How can a small protein grip a surface that mixes greasy and acidic side chains? This site poses that problem: a sheet bearing aromatic and aliphatic groups is fringed with carboxylates, which need polar partners if they are to give up their water. The target is a DUF2262 domain-containing protein from Calothrix, possibly a single domain of it, and the binder is a 78-residue minibinder.

Target sequence: MNEQTIYDQILGELTWNDDDECWVSQVQFNLEHRVNITVDPEDDETGAIILMARQYFVKLQNQEEMHIRRCIAEELLANYNDNWNKGENISIHQFIDMIKLEDIVFYANGMIQLFYHDGDLFAGHCIVASIDGQGVYQGAALLS

Starting binder: MSEYMEQLRRLGEVVAEGDRRGGLDYDAALAIVPDPEELRDKLRIVKHAKQYMRRKGYRPKIVDAAPFDPADELQPLP

Backbone model:
Amino acid sequence: MNEQTIYDQILGELTWNDDDECWVSQVQFNLEHRVNITVDPEDDETGAIILMARQYFVKLQNQEEMHIRRCIAEELLANYNDNWNKGENISIHQFIDMIKLEDIVFYANGMIQLFYHDGDLFAGHCIVASIDGQGVYQGAALLS
Amino acid sequence: MSEYMEQLRRLGEVVAEGDRRGGLDYDAALAIVPDPEELRDKLRIVKHAKQYMRRKGYRPKIVDAAPFDPADELQPLP
């Protein structure tokens, strides 16, 4: 099919996915790993949404993702220790170190979702976290 | 689990049923998220969670709540 591509200095090569109606890319998040990026423009102007997503991504790289990772751990650690634990309880720092960010979705209204590999804490069930358009952490859950 | 994530889980169930029946039950969706604009936003969130699971090679399922039942098994795509 026709391939549309936008080159962004930070978000890399964004390719339009017709089926999902969104822009997708894969970029280096830090020295250790790459993440998948999705930008969902909906009905809004694509350039403005990509600019907003770029700015958010840089914030995530600088400190915001680690803050979110801690929020996730604070919410889910007890569930791990109570229901999924195969031995000794783990600390919040161990939880944080074991999960790995895989995907980020940027929405036109400023919301974002982050998807994490669970570090085998939850038998391969991935973790999703949501941040609203005002930047407020809304919660995390396991995907089945 | 937060009220926000519980709404997403319930919405995921409505979406999955709608996929099977060929259309979203909008009244059921509004019963979960009464504000139409908020509902529209959350439906897009459910859509992307389903797409994520598909890319991981699993059958798209409802966004789950914590606490999660440890006996639940991931269902690989056929």

All structures here are computer models, and all effects on binding are predicted from them, not measured. Each step mutates the best binder so far, called the parent sequence.

## Step 1

Problem: What does L8F+H48L+I62L+F68V do to the starting binder?

Solution: The modelled interface deteriorates sharply, and no reliable pose emerges. In the parent, His48 of helix 3 lies against target Cys22, Val105 and Tyr107 and hydrogen-bonds to Asp40, which leucine cannot do. Binder Phe68 rests on target Trp84 and His125, while Leu8 and Ile62 are marginal. No single mutation can be blamed.

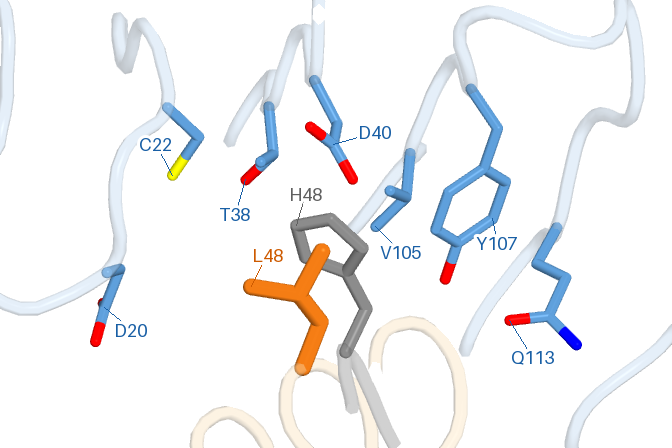
H48L near target Cys22, Asp40, Val105 and Tyr107, with the old side chain gray, the new one orange and target residues blue. Only one of the repeated predictions is pictured each time, with dashes for its possible hydrogen bonds; a bond that most other predictions lack is treated as absent in the text.

## Step 2

Problem: How does Y4K+Y52M fare?

Solution: It underperforms badly in silico, without a trustworthy pose. The parent's Tyr4 covers target Ser130 and Gln138, while its Tyr52 hydrogen-bonds to target Glu102 and nestles against Asp103, Phe115, Cys126 and Leu143. Flexible chains may be poor substitutes for these flat rings.

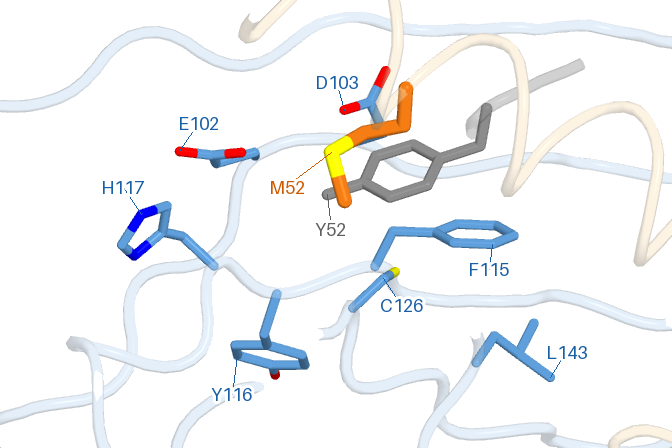
Y52M beside target Glu102, Phe115 and Leu143.

## Step 3

Problem: What follows from R40K+Y52L?

Solution: The binder is predicted to bind far more weakly. Lys40 drops arginine's salt bridge to target Glu42. Leu52 still meets target Asp103 and Phe115, but not Glu102, Cys126 or Leu143, and the pose shifts. Preserving charge and hydrophobicity is apparently not enough.

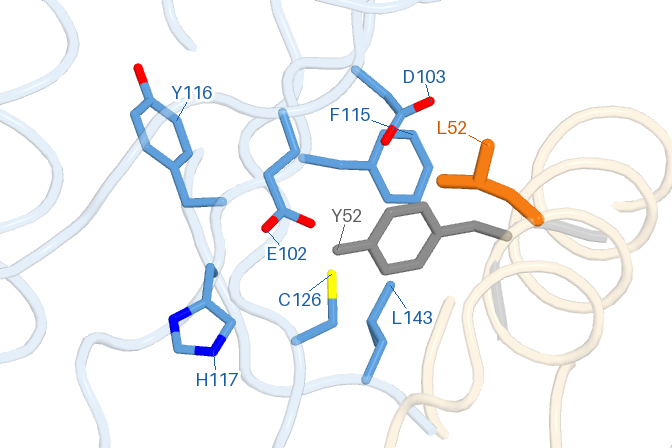
Y52L among target Asp103, Phe115 and Cys126.

## Step 4

Problem: Does S2D+Q51M+M53L+R59E help or hurt?

Solution: It is expected to hurt. Binder position 2 loses its hydrogen bond to the target's Gln138 backbone, and position 51 loses its bond to target Asp20. Leu53 retains methionine's contacts with target Leu143 and Ser144, and Glu59 makes no lasting contact. The lost bonds and extra negative charge near an acidic target may both contribute.

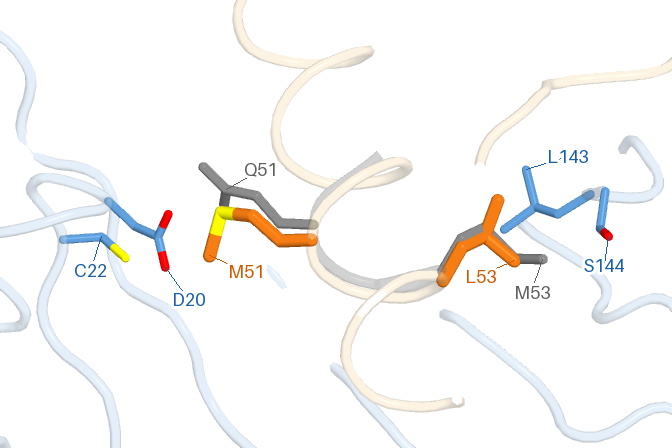
M53L and Q51M with target Asp20, Leu143 and Ser144.

## Step 5

Problem: What is the effect of Y52A+M53T?

Solution: It is expected to reduce affinity greatly, and the binder finds no dependable placement. The parent's Tyr52 and Met53 together cover target Phe115, Leu143 and Ser144. Shortening both probably leaves this patch unfilled.

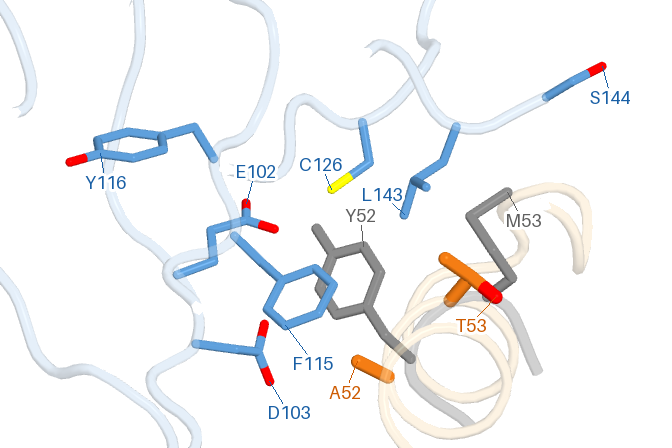
Y52A and M53T near target Phe115, Leu143 and Ser144.

## Step 6

Problem: How does I45A+K61I compare with the parent?

Solution: It outperforms the parent in silico and replaces it. Binder Ile45 pressed against target Tyr107, Met111 and Gln113, which alanine only grazes. Ile61 likewise touches target Ser144 less than lysine did. These thinner contacts do not explain the gain, though a small residue at 45 might let helix 3 settle more comfortably.

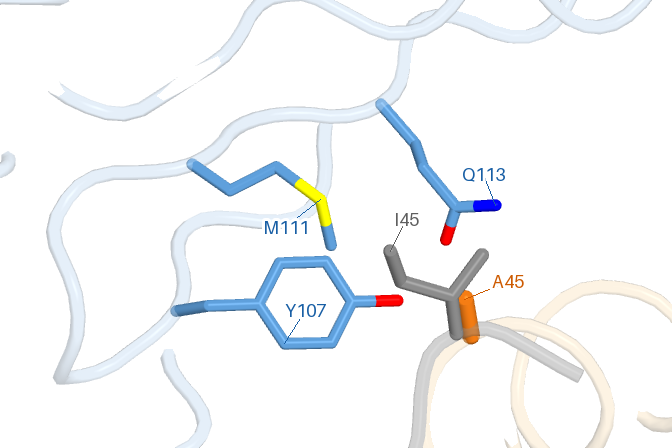
I45A facing target Tyr107, Met111 and Gln113.

## Step 7

Problem: What happens with D41N+A45I+F68H+A71S?

Solution: The binder is predicted to bind more weakly. Asn41 removes a negative charge near target Glu42 but loses the hydrogen bond to Asn109. Binder His68 keeps target Trp84 and lets go of Leu142, while Ser71 stays clear. Ile45 regains its old contacts, so filling that space does not guarantee a better design.

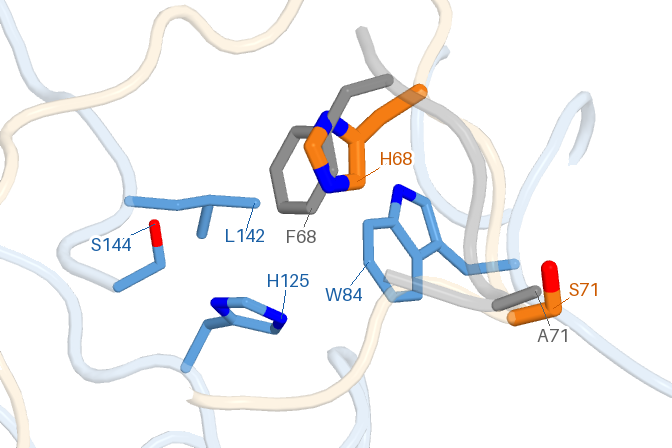
F68H and A71S with target Trp84 and Leu142.

## Step 8

Problem: Does D41E+F68P change the prediction?

Solution: The modelled interface is about as good as before, and the parent stays. Glu41 keeps the hydrogen bond to target Asn109, and its charge no longer sits close to Glu42. Pro68 only skims target Trp84. Either the effects cancel or the binder's Phe68 ring matters little.

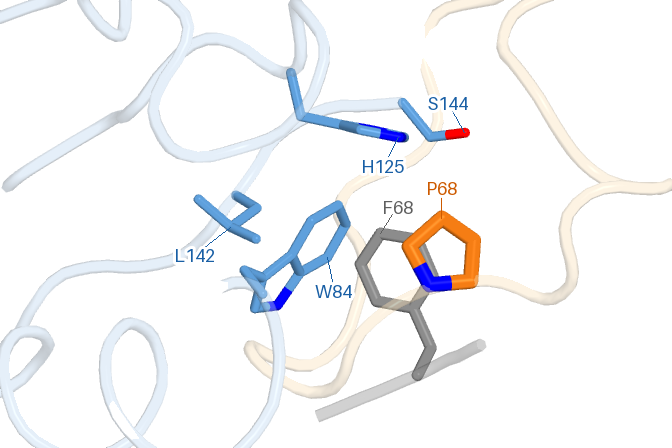
F68P near target Trp84 and Leu142.

## Step 9

Problem: What comes of D41Y+P60L?

Solution: The pair is expected to enhance affinity and is carried forward. Tyr41 replaces a carboxylate close to target Glu42 with a ring lying along Tyr107, Ala108 and Asn109. Leu60 reaches target Leu143, which proline did not, and binder Arg44 gains a salt bridge to target Glu21. Less repulsion and more buried surface plausibly outweigh the lost hydrogen bonds to target Asn109 and Asp20.

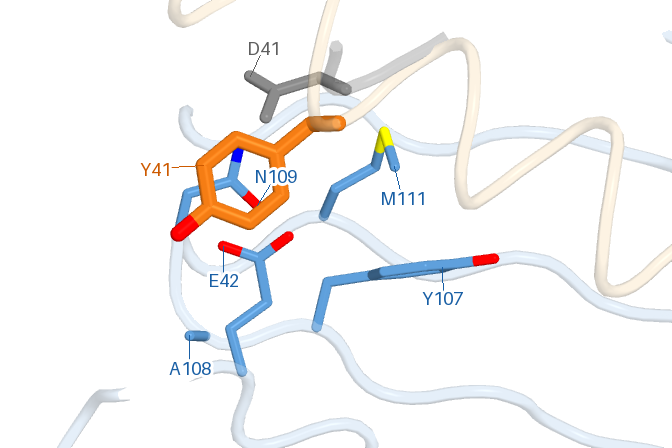
D41Y beside target Glu42, Tyr107 and Asn109.

## Step 10

Problem: How does H48R+Y52F perform?

Solution: It roughly matches the parent in silico and is not kept. Arg48 forms a salt bridge with target Asp40 and bonds to the Asp20 and Glu21 backbone, while binder Arg44 loses its links to those last two residues. Phe52 gives up the hydrogen bond to target Glu102 but preserves all of tyrosine's packing. The ring may matter more than its hydroxyl, although Arg48 could mask a cost.

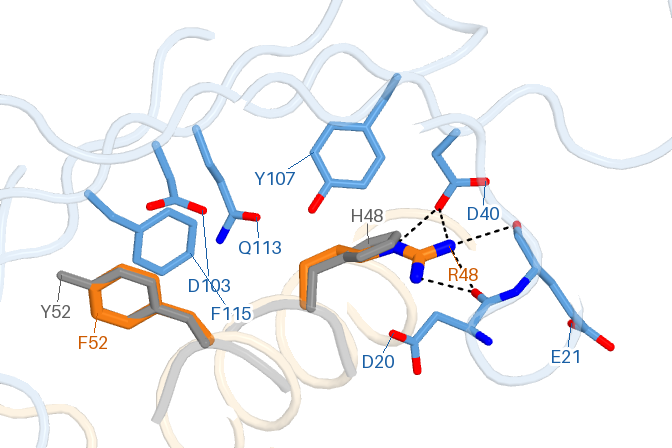
H48R and Y52F with target Asp20, Asp40 and Phe115.

## Step 11

Problem: What does S2T do on its own?

Solution: The binder is predicted to bind more tightly, and Thr2 joins the parent sequence. It keeps serine's hydrogen bond to the target's Gln138 backbone, and also bonds to and rests against that residue's side chain. Threonine's extra methyl probably adds contact while orienting the hydroxyl.

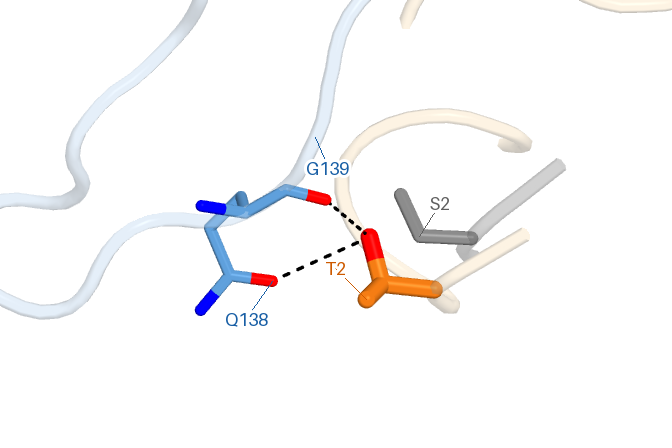
S2T next to target Gln138 and Gly139.

## Step 12

Problem: Where does K47N+Y52Q lead?

Solution: The modelled interface deteriorates markedly. The shorter Asn47 loses lysine's bond to the target's Asp20 backbone. Gln52 hydrogen-bonds to target Asp103 instead of Glu102 and leaves Cys126 and Leu143. An amide seems unable to cover this largely nonpolar patch.

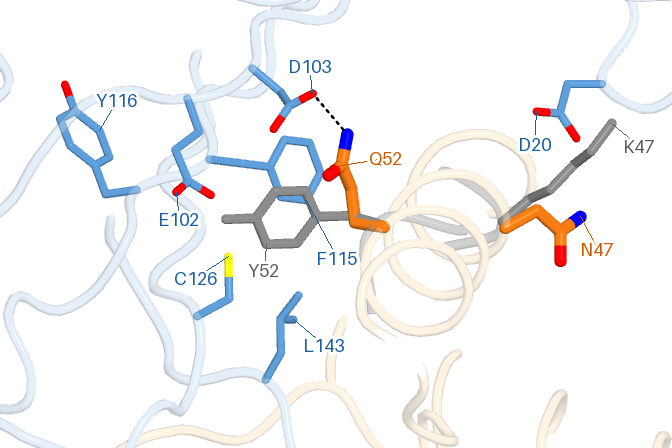
Y52Q and K47N with target Asp20, Phe115 and Leu143.

## Step 13

Problem: What is predicted for T2S+R44Q+M53S+L74Y?

Solution: The combination is expected to reduce affinity. Ser2 undoes the previous gain. Neutral Gln44 still touches target Tyr107 but forfeits arginine's salt bridges to Glu21 and Asp40. Ser53 scarcely reaches target Leu143, and Tyr74 abandons leucine's contacts with target Gly124, His125 and Ser144. Any of these losses could contribute.

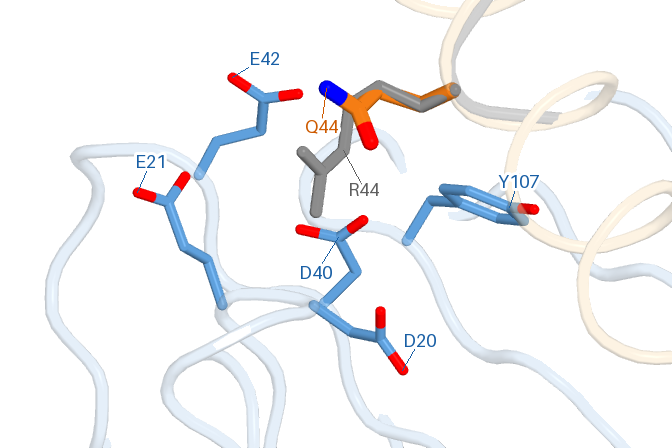
R44Q among target Glu21, Asp40 and Tyr107.

## Step 14

Problem: How does the binder respond to A49Y+Y52V+F68L+P70D?

Solution: It underperforms by a wide margin in silico, and its pose moves. Tyr49 meets target Leu143 in place of Phe115, while Val52 holds only target Asp103 and Phe115. Binder positions 68 and 70 both leave target Trp84. A ring at 49 does not appear to make up for removing the one at 52.

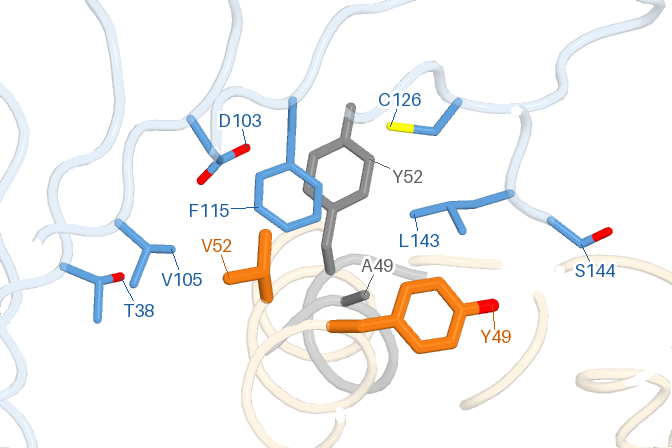
Y52V and A49Y near target Asp103, Phe115 and Leu143.

## Step 15

Problem: What difference does Y4F+L60F make?

Solution: Predicted affinity is essentially unchanged, so the parent remains. Phe4 keeps tyrosine's contacts with target Ser130, Asp132 and Gln138 and adds Met111. Phe60 meets target Leu143 just as leucine does. Both positions seem to tolerate a similar side chain.

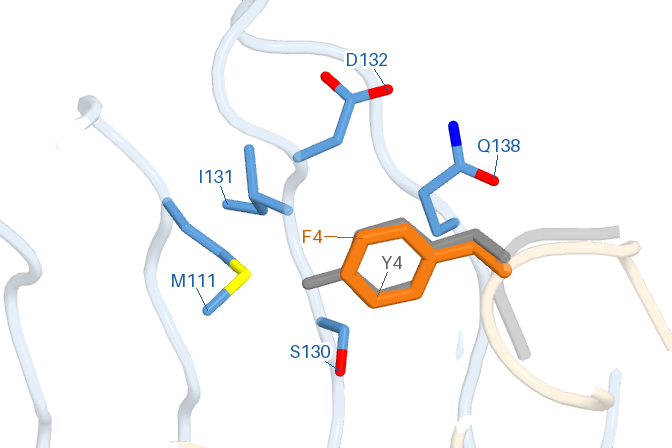
Y4F beside target Met111, Ser130 and Gln138.

## Step 16

Problem: What results from A45K+Y52W+R59K+P67S?

Solution: These mutations are expected to hurt severely. Lys45 adds contacts with target Tyr107, Met111 and Gln113 and hydrogen bonds to Ile112 and Ser130. Trp52 keeps tyrosine's packing partners but bonds to target Asp103 instead of Glu102. Binder positions 59 and 67 are peripheral, and Thr2 loses its bond to the target's Gln138 side chain. The contacts hardly explain so large a drop, though crowding or a buried lysine charge might.

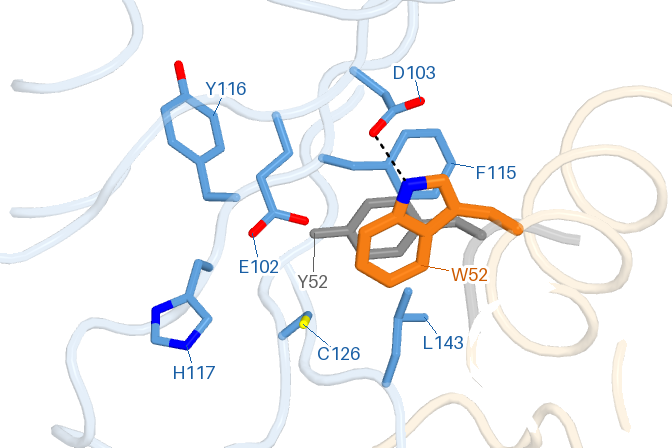
Y52W among target Glu102, Asp103 and Phe115.

## Step 17

Problem: What does G23R+Y58R+I61K+F68L bring?

Solution: The modelled interface improves, and all four mutations are kept. The restored Lys61 maintains the backbone pairing with target Ser144 and adds packing there. Arg58 brushes the same residue, Arg23 makes no lasting contact, and Leu68 leaves target Trp84 and Leu142. Direct contacts explain little, but added positive charge may suit this acidic target.

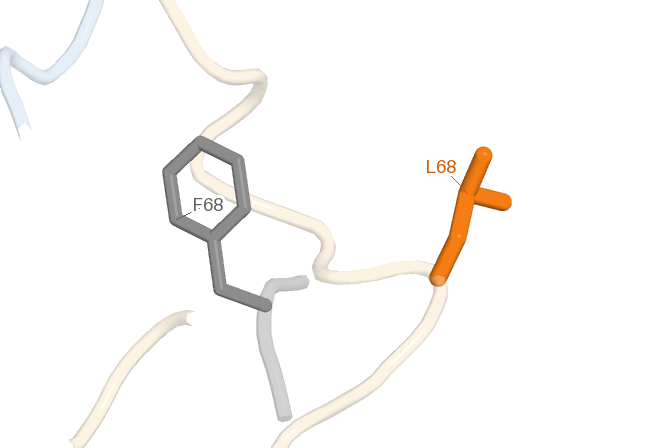
F68L, shown with the old binder laid onto the new pose and no target residue close enough to draw.

## What the target wants

The step 17 design is the best overall. It carries S2T+G23R+D41Y+I45A+Y58R+P60L+F68L relative to the start and is predicted to bind far more tightly, with a confidently modelled interface.

Final binder: MTEYMEQLRRLGEVVAEGDRRGRLDYDAALAIVPDPEELRYKLRAVKHAKQYMRRKGRRLKIVDAAPLDPADELQPLP

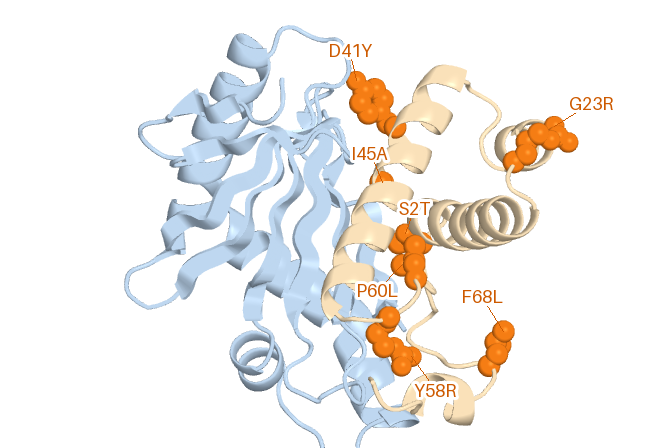
The final complex, with the target pale blue, the binder pale orange and side chains that differ from the start as orange spheres.

The predictions favor an interface carried by the binder's helix 3. Position 52 prefers tyrosine, or perhaps phenylalanine, against target Phe115, Cys126 and Leu143, with a sizeable nonpolar neighbor at 53. Position 48 suits histidine or arginine that can bond to target Asp40. Tyrosine at 41 and alanine at 45 fit beside target Tyr107, while basic residues at 40, 44, 55 and 56 pair with the acidic rim.

Beyond that helix, the models favor threonine at 2, the only mutation tested alone, an aromatic ring at 4 and a hydrophobic residue at 60. The backbones of binder Lys61 and Val63 pair with target Ser144 and Leu142, and position 68 needs no ring.

The predictions discourage other replacements at 52, bulk at 45, loss of the charge at 44 and added acidic residues, although each of these was tried only alongside other mutations.